# Design review: a minibinder against flagellar FliJ

The target was the flagellar protein FliJ from Paenibacillus, or possibly one domain of it. Its binding site combined the face of a helix late in the chain with a loop and helix near the N-terminus.

Target sequence: MRFHYPLQKIVDLKTTQKTQAEWILSHAVGILRDEESNLDQLYEQKSQLQYELQDKTTQSTTISSMMVTQTYINHLSNRIHEKNKQVEMAQTEVEQKKTILQSKMQDEKIWNITRDKAQMVFQTQVLKKEQDELDEIATVRFVNTAP

Starting minibinder, 71 residues: MSKADYARFFKIYAEVAAEGIEEMKENGDDNETALRSLREIRELAIIVFKLYLEEAKKEEKKKKKKKGHHG

Modelled complex:
């Protein structure tokens, strides 16, 4: 209990920042998936109307009916164009959030690996200390340029 | 863990971070995030090391004073 470990709070913050970046990326991917699904639906609607128009050319139908169908196909084409722009924007957001996540992962990794390595070295030194000395508590000597 | 044990740990922690910085320098690795993290670790570990070292010295001084009265 009695030891306050300020470095532990920093490590916990790095993990929290990585987790937040994961959630932000997951949200951006969800948006991209929704835009892609909406785009696919527009293409399916357009394809169905194009098939219906072709079918009308083999049947007895009015020019007016064919023009209404063509007008709606043209509206779908415009909507597809705009939705493609929205897909591109969502793709760009995913790449930006992915880069941020990679940075947070590196930060967390460095903090965790460095602490783990220090703990391993320390435990090795504790084992050697128990073997070599019951007679000496050494103050570690630093070079003059280090305090 | 004793104050001396904490001092030893944070000294090692600073040394491991410094070795990481030197390894990146030798390899030409200029990853700014990793370098910033290692420098931050080294600086904080040195501060904590000095605090525990001072506390450990005070505890040794008190122990020697008590034993001297018994001698």
């Amino acid at each position: 209990m009695r030891f306050h470990y300020p470095l532990q709070k920093i490590v916990d913050l790095k993990t929290t920042q990585k987790t937040q970046a994961e959630w932000i990326l997951s949200h951006a991917v969800g948006i991209l998936r929704d835009e892609e699904s909406n785009l696919d639906q527009l293409y399916e609607q357009k394809s169905q109307l194009q098939y219906e128009l072709q079918d009308k050319t083999t049947q007895s139908t009015t020019i007016s009916s064919m023009m209404v169908t063509q007008t709606y196909i043209n509206h779908l084409s415009n909507r597809i164009h705009e939705k493609n722009k929205q897909v591109e924007m969502a793709q760009t957001e995913v790449e930006q959030k992915k880069t941020i996540l990679q940075s947070k992962m590196q930060d967390e990794k460095i903090w965790n690996i460095t602490r783990d390595k220090a703990q391993m070295v320390f435990q090795t030194q504790v084992l050697k200390k128990e073997q070599d000395e019951l007679d000496e508590i050494a103050t570690v000597r630093f070079v003059n340029t280090a305090p | 863990m004793s104050k001396a044990d904490y001092a030893r740990f944070f000294k090692i922690y600073a040394e491991v971070a410094a070795e990481g910085i030197e390894e990146m320098k030798e390899n030409g690795d200029d990853n700014e995030t990793a370098l910033r993290s290692l420098r931050e670790i080294r600086e904080l570990a040195i501060i904590v090391f000095k605090l525990y070292l001072e506390e450990a010295k005070k505890e040794e001084k008190k122990k020697k004073k008590k034993k001297g009265h018994h001698g």

All structures and outcomes described here were computed, and none was measured in an experiment.

On the binder's first helix, Phe9, Ile12, Tyr13 and Val16 surrounded target Ala118, while Tyr6 and Phe10 met the target's N-terminal loop. The second helix, from Thr33 to Leu44, ran past target Asp107, Ile110 and Trp111. Each round mutated the current lead, meaning the best design so far, beginning with this one.

## Round 1: Y6R and Y13R

Predicted binding after Y6R and Y13R was far worse than that of the current lead. Binder Tyr6 had rested against target Phe3, and binder Tyr13 against target Leu7, Thr114, Arg115 and Ala118. The variant could not be placed reliably. Positive charges beside target Phe3 and Arg115 may have been unfavorable, but neither mutation was tested alone.

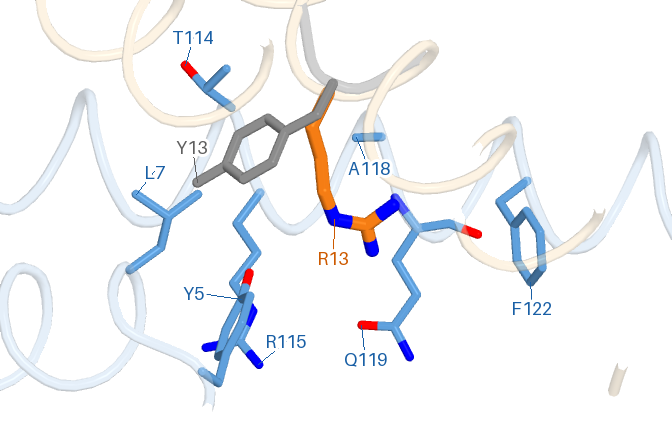
Y13R overlaid on the earlier pose near target Leu7, Thr114, Arg115 and Ala118, with the old side chain gray, the new one orange and target residues blue. Throughout, dashed lines are the polar contacts of just the one model drawn; some don't hold up in repeat predictions, and the text doesn't count them.

## Round 2: I41E and F49L

The variant carrying I41E and F49L was modelled as a much weaker binder. Binder Ile41 had nestled among target Ile110, Trp111 and Thr114, whereas binder Phe49 had no consistent contact. No dependable complex emerged. Burying a carboxylate in that largely nonpolar patch was a plausible cause, although F49L may have contributed.

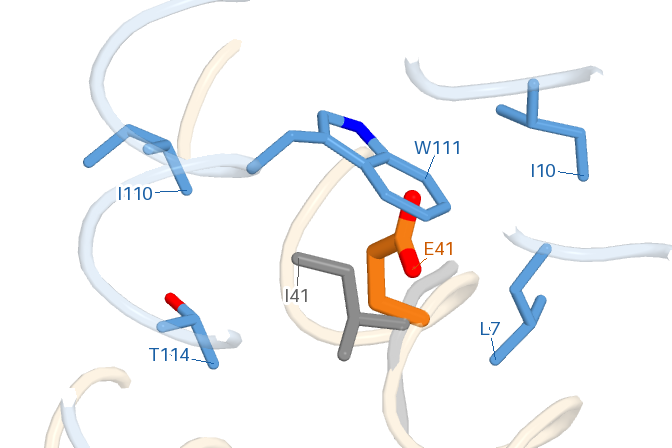
I41E overlaid on the earlier pose, beside target Ile110, Trp111 and Thr114.

## Round 3: F49V

If F49V were made, binding would be expected to suffer. Neither phenylalanine nor valine at this second-helix position held on to the target, but binder Leu44 lost its contact with target Leu7. The effect may have been indirect, since valine is smaller and not well suited to helices.

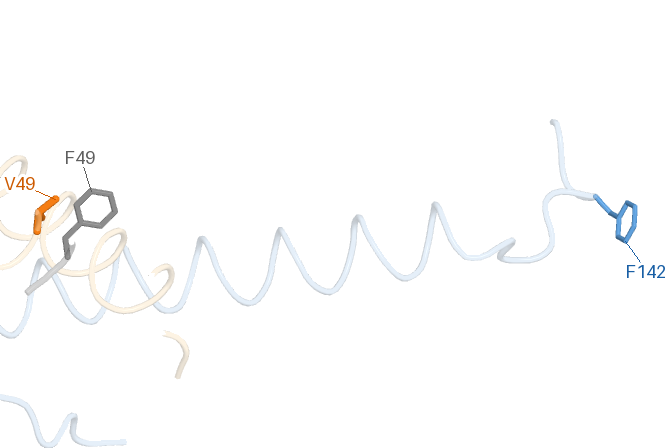
F49V, shown with target Phe142.

## Round 4: A17T

In the A17T variant, predicted recognition of the target was far poorer. Binder Ala17, on the first helix, had only grazed target Thr114, yet threonine left the binding arrangement uncertain. Such a light contact explained little, though there may have been no room for a branched side chain.

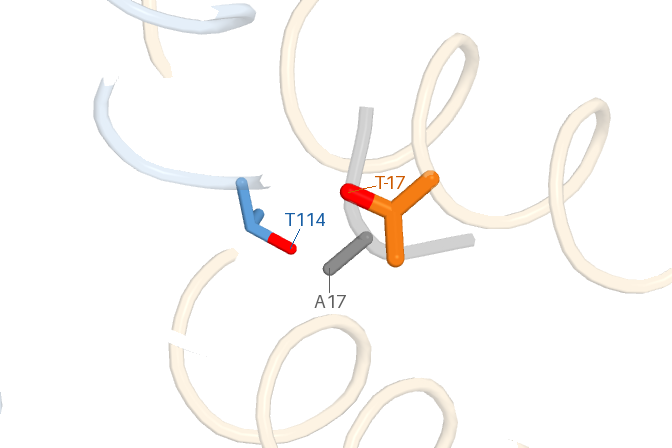
A17T, shown with target Thr114.

## Round 5: Y13R and S37V

Together, Y13R and S37V sharply reduced computed binding. Binder Tyr13 had lain against target Arg115 and its neighbors, while binder Ser37 had hydrogen-bonded to target Asp107 and touched Ile110. The variant had no trustworthy placement. Charge repulsion at the first position, loss of the hydroxyl at the second, or both could have been responsible.

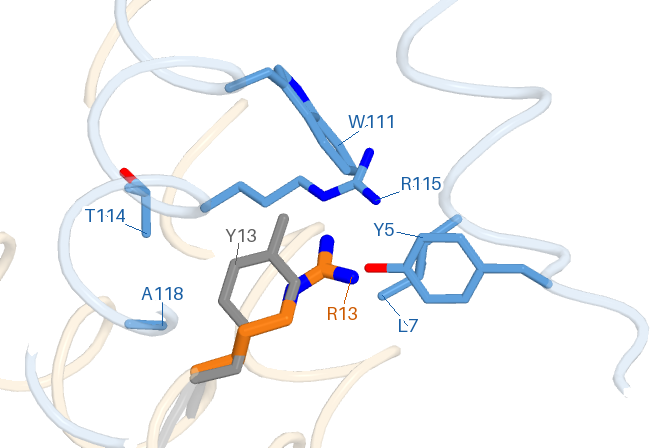
Y13R overlaid on the earlier pose, among target Leu7, Trp111, Thr114 and Arg115.

## Round 6: S37F

After S37F, modelled binding fell far below that of the current lead, and no convincing complex formed. This round isolated binder Ser37. Phenylalanine could not reproduce its hydrogen bond to target Asp107, and the ring was probably too bulky for the space beside target Ile110.

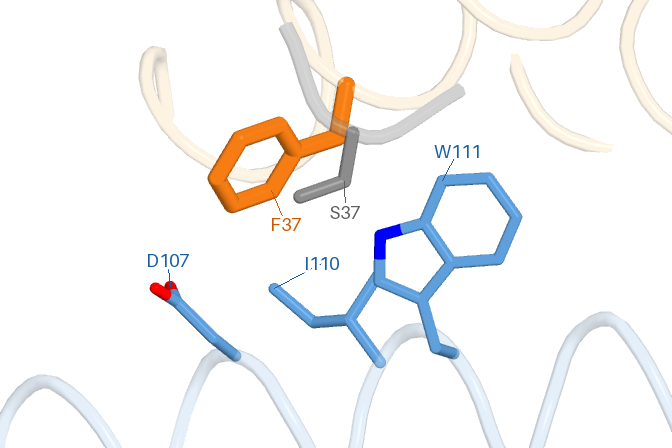
S37F beside target Asp107, Ile110 and Trp111.

## Round 7: T33V

T33V gave a stronger predicted binder and became the current lead. Early in the second helix, binder Thr33 had contacted target Gln106 and Asp107; valine sat against target Ser103 and Gln106. Exchanging a hydroxyl for a methyl preserved the branched shape and may have suited the carbon portions of those residues. The gain came although binder Leu44 lost contact with target Leu7.

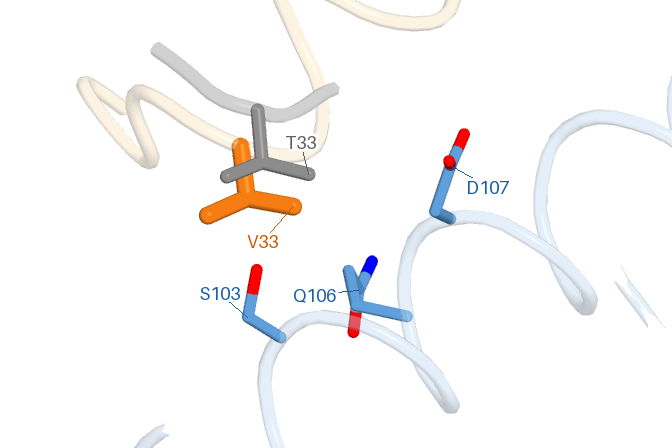
T33V beside target Ser103, Gln106 and Asp107.

## Round 8: M1K and I12L

Making M1K and I12L would be expected to compromise binding severely. In the current lead, binder Met1 touched target Phe3 and Phe122, and binder Ile12 fitted among target Ala118, Val121, Phe122 and Gln125. The variant's position was unresolved. Lysine added charge near aromatic rings and leucine reshaped a well-surrounded side chain, so either could have disrupted packing.

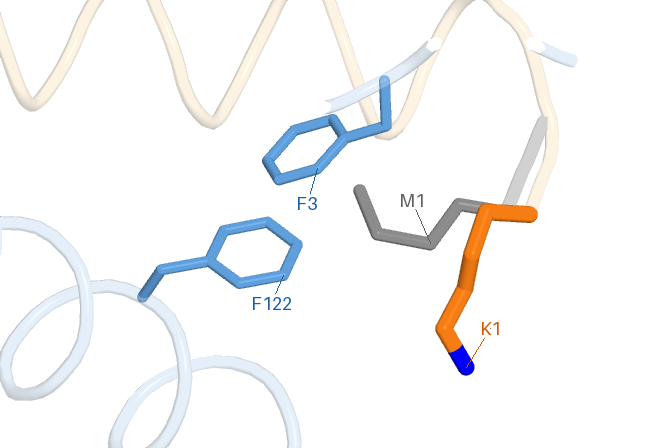
M1K overlaid on the earlier pose, near target Phe3 and Phe122.

## Round 9: V16L

With V16L, predicted recognition was essentially intact, and the current lead was retained. Valine and leucine both lay against target Lys117 and Ala118, and binder Asp5 gained contact with target Phe122. This first-helix position appeared to accept a slightly larger aliphatic group without profiting from it.

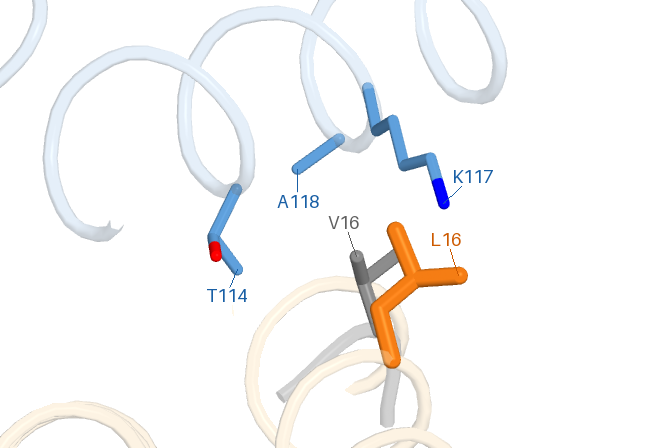
V16L beside target Thr114, Lys117 and Ala118.

## Round 10: R8K and F9M

The combination of R8K and F9M reduced modelled binding. Binder Arg8 had leaned on target Phe122, whereas lysine only brushed target Gln125. Replacing binder Phe9 with methionine preserved contact with target Phe3 and Phe122 and added Pro6, but gave up Ala118 and Gln119. Binder Met1 also lost target Phe3. Thinner coverage of the target helix probably mattered, though the two mutations could not be separated.

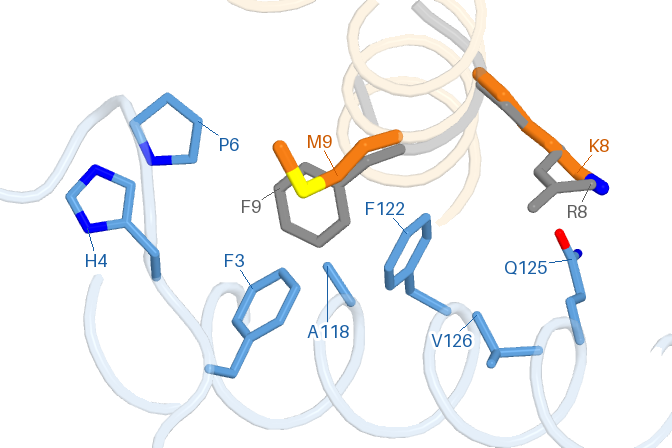
R8K and F9M near target Phe3, Pro6, Ala118, Phe122 and Gln125.

## Round 11: D5K and S37H

Computed binding after D5K and S37H was far worse than that of the current lead. Binder Asp5 had scarcely reached target Phe122, while binder Ser37 supplied the hydrogen bond to target Asp107. No reliable arrangement was found. Crowding by histidine would fit the S37F result, but an effect of D5K could not be excluded.

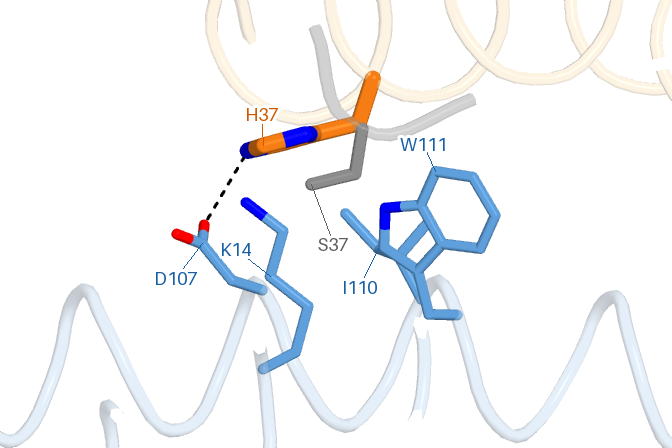
S37H near target Lys14, Asp107, Ile110 and Trp111.

## Round 12: I41M

The I41M variant was predicted to be a much weaker binder. Where binder Ile41 had engaged target Ile110, Trp111 and Thr114, methionine merely skimmed Trp111. The binder shifted: its Phe9 left target Gln119 and Phe122 and picked up Leu7 and Trp111, and its Met1 lost target Phe122. Hydrophobicity alone seemed insufficient, suggesting that isoleucine's compact, branched shape held the binder in place.

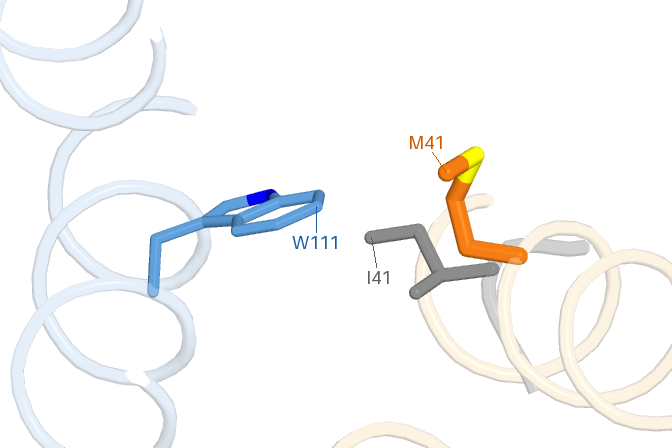
I41M beside target Trp111, with the old binder overlaid on the new pose.

## Round 13: K3Y and I41R

If K3Y and I41R were introduced, binding would be expected to deteriorate greatly. Binder Lys3 had no lasting contact, while binder Ile41 occupied the patch around target Ile110 and Trp111. The variant could not be positioned with confidence. A long, charged arginine in that patch was the likelier cause given I41M, though it was not isolated.

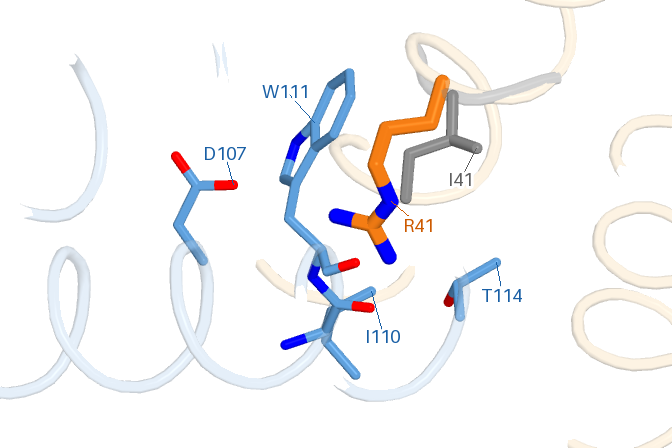
I41R overlaid on the earlier pose, near target Asp107, Ile110, Trp111 and Thr114.

## Round 14: N31D

In the N31D variant, modelled recognition was about the same, so the current lead stayed. Binder Asn31, in the loop before the second helix, had lightly touched target Gln106, and aspartate formed a hydrogen bond to it. The bond brought no clear benefit, perhaps because water competes well for such polar groups.

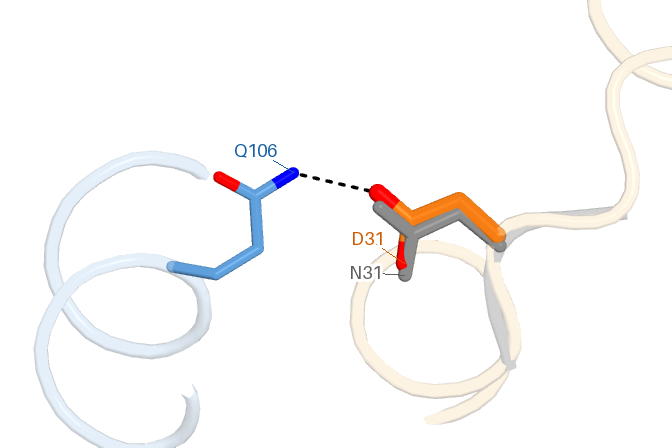
N31D beside target Gln106.

## Round 15: V16L and E40F

Pairing V16L with E40F greatly reduced predicted binding. Binder Leu16 kept the contacts with target Lys117 and Ala118. Binder Glu40 had formed a salt bridge with target Lys14 and rested on Trp111; phenylalanine kept only the Trp111 contact, and binder Leu44 moved from target Trp111 to Leu7.

Because V16L alone had been neutral in the same lead, E40F was the probable cause. The salt bridge may have been worth more than any relief of repulsion between binder Glu40 and nearby target Asp107.

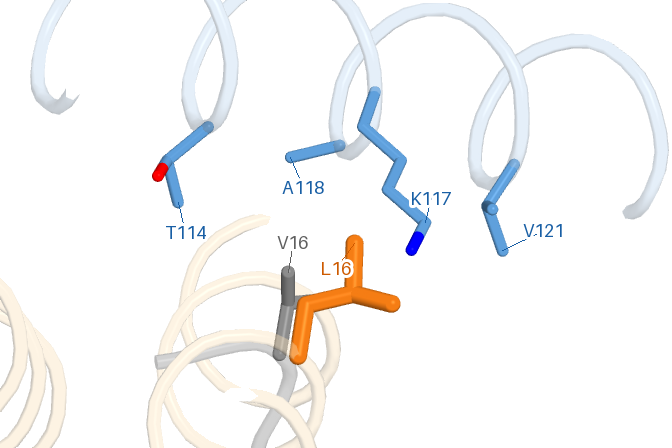
V16L among target Thr114, Lys117, Ala118 and Val121.

## Round 16: L38V and E40V

After L38V and E40V, computed binding was far below that of the current lead, with no credible placement. Binder Leu38 had pressed against target Ile110, which the shorter valine may have struggled to reach. Replacing binder Glu40 again removed the charge that paired with target Lys14. Either loss could have mattered.

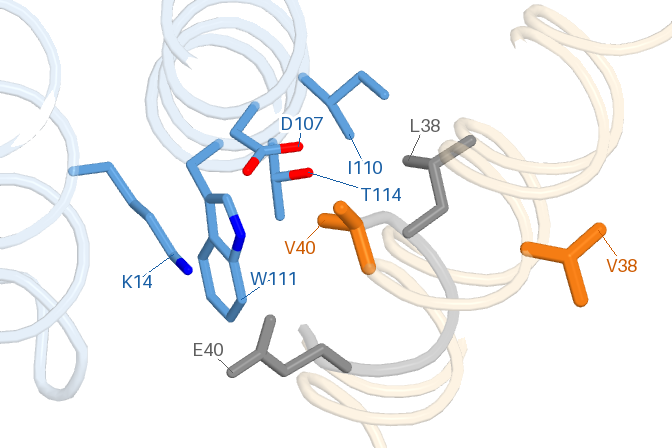
L38V and E40V near target Lys14, Asp107, Ile110 and Trp111.

## Round 17: Y13E and A34K

The variant with Y13E and A34K was modelled as a stronger binder, and both joined T33V in the current lead. Binder Tyr13 had contacted target Leu7, Thr114, Arg115 and Ala118. Glutamate kept Ala118 and lay against target Tyr5, forming a hydrogen bond to it. Binder Ala34 had touched target Gln106 and Ile110, and lysine retained Ile110. Binder Asp5 also gained contact with target Phe122, and binder Val16 with target Thr114.

The new bond and a negative charge near target Arg115 may have helped, consistent with the poor results for both Y13R variants. Neither mutation was tested alone, however, so the credit belonged to the pair.

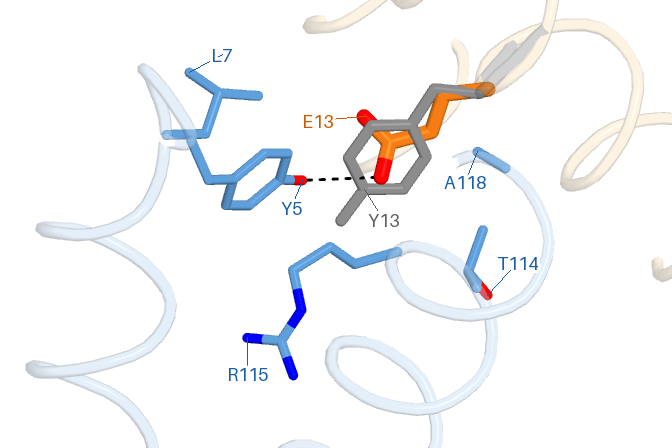
Y13E near target Tyr5, Leu7, Arg115 and Ala118, with the old binder overlaid on the new pose.

## Round 18: N31D and V48A

Making N31D and V48A would be expected to improve binding, and both were carried into the current lead. Binder Asp31 again turned a glancing contact with target Gln106 into a hydrogen bond. Binder Val48 had just reached target Leu7, while alanine made no consistent contact.

Alanine's preference for helices may have steadied the second helix. However, N31D had been neutral in a different lead, so the gain could not be assigned to V48A alone, and the contacts did not fully explain it.

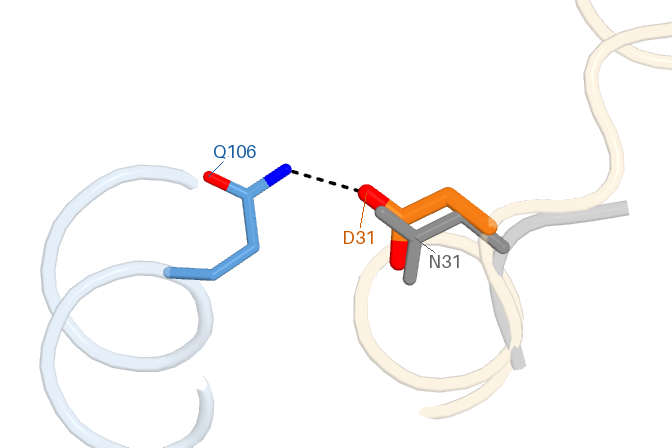
N31D, shown with target Gln106.

## Round 19: D5Y

In the D5Y variant, predicted recognition was about unchanged, and the mutation was not adopted. Both aspartate and tyrosine at binder position 5 rested against target Phe122. The ring found no additional partner, suggesting a peripheral position with little to gain from more bulk.

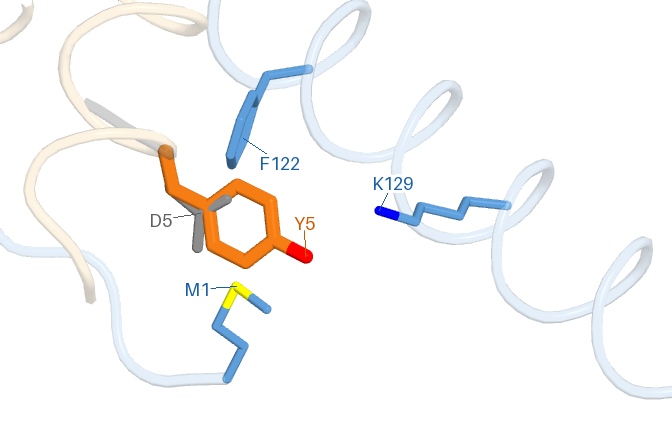
D5Y near target Met1, Phe122 and Lys129.

## The design with Y13E, N31D, T33V, A34K and V48A

The best design overall came from round 18. Its predicted binding was far better than that of the starting design, and its interface was modelled with confidence.

Final sequence: MSKADYARFFKIEAEVAAEGIEEMKENGDDDEVKLRSLREIRELAIIAFKLYLEEAKKEEKKKKKKKGHHG

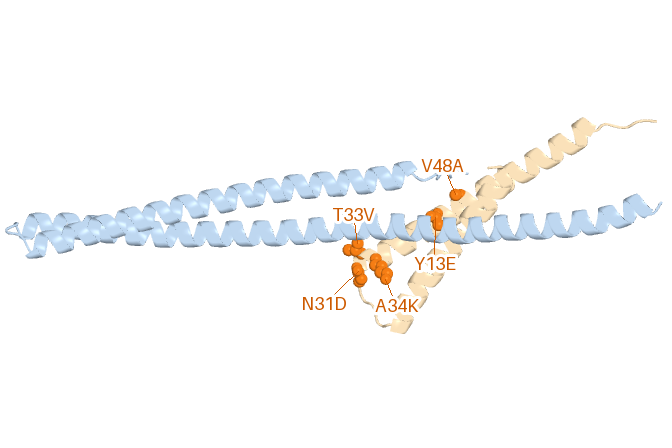
The whole final complex, with the target pale blue, the binder pale orange and side chains that differ from the start as orange spheres.

## What this target wants from a binder

The predictions favored a close fit between the binder's second helix and target Asp107, Ile110 and Trp111. The clearest preferences were a small hydrogen-bond donor, serine, at binder position 37 and a branched hydrophobe, isoleucine, at 41. Binder Glu40 appeared important as the partner of target Lys14, and valine was preferred to threonine at binder position 33.

On the first helix, the favored design placed binder Phe9, Ile12 and Val16 around target Ala118, with the first two also covering target Phe122. Binder Tyr6 and Phe10 met the target's N-terminal loop. Binder Glu13 with Lys34, and Asp31 with Ala48, were supported only as pairs. Leucine at binder position 16 and tyrosine at 5 were tolerated without benefit.

The predictions argued against enlarging binder Ala17 or Ser37, replacing Ile41 even with methionine, removing the charge of Glu40, or shrinking Phe49 to valine despite its lack of steady target contact. Arginine at binder position 13 also looked unfavorable, although it was only ever tried alongside another mutation.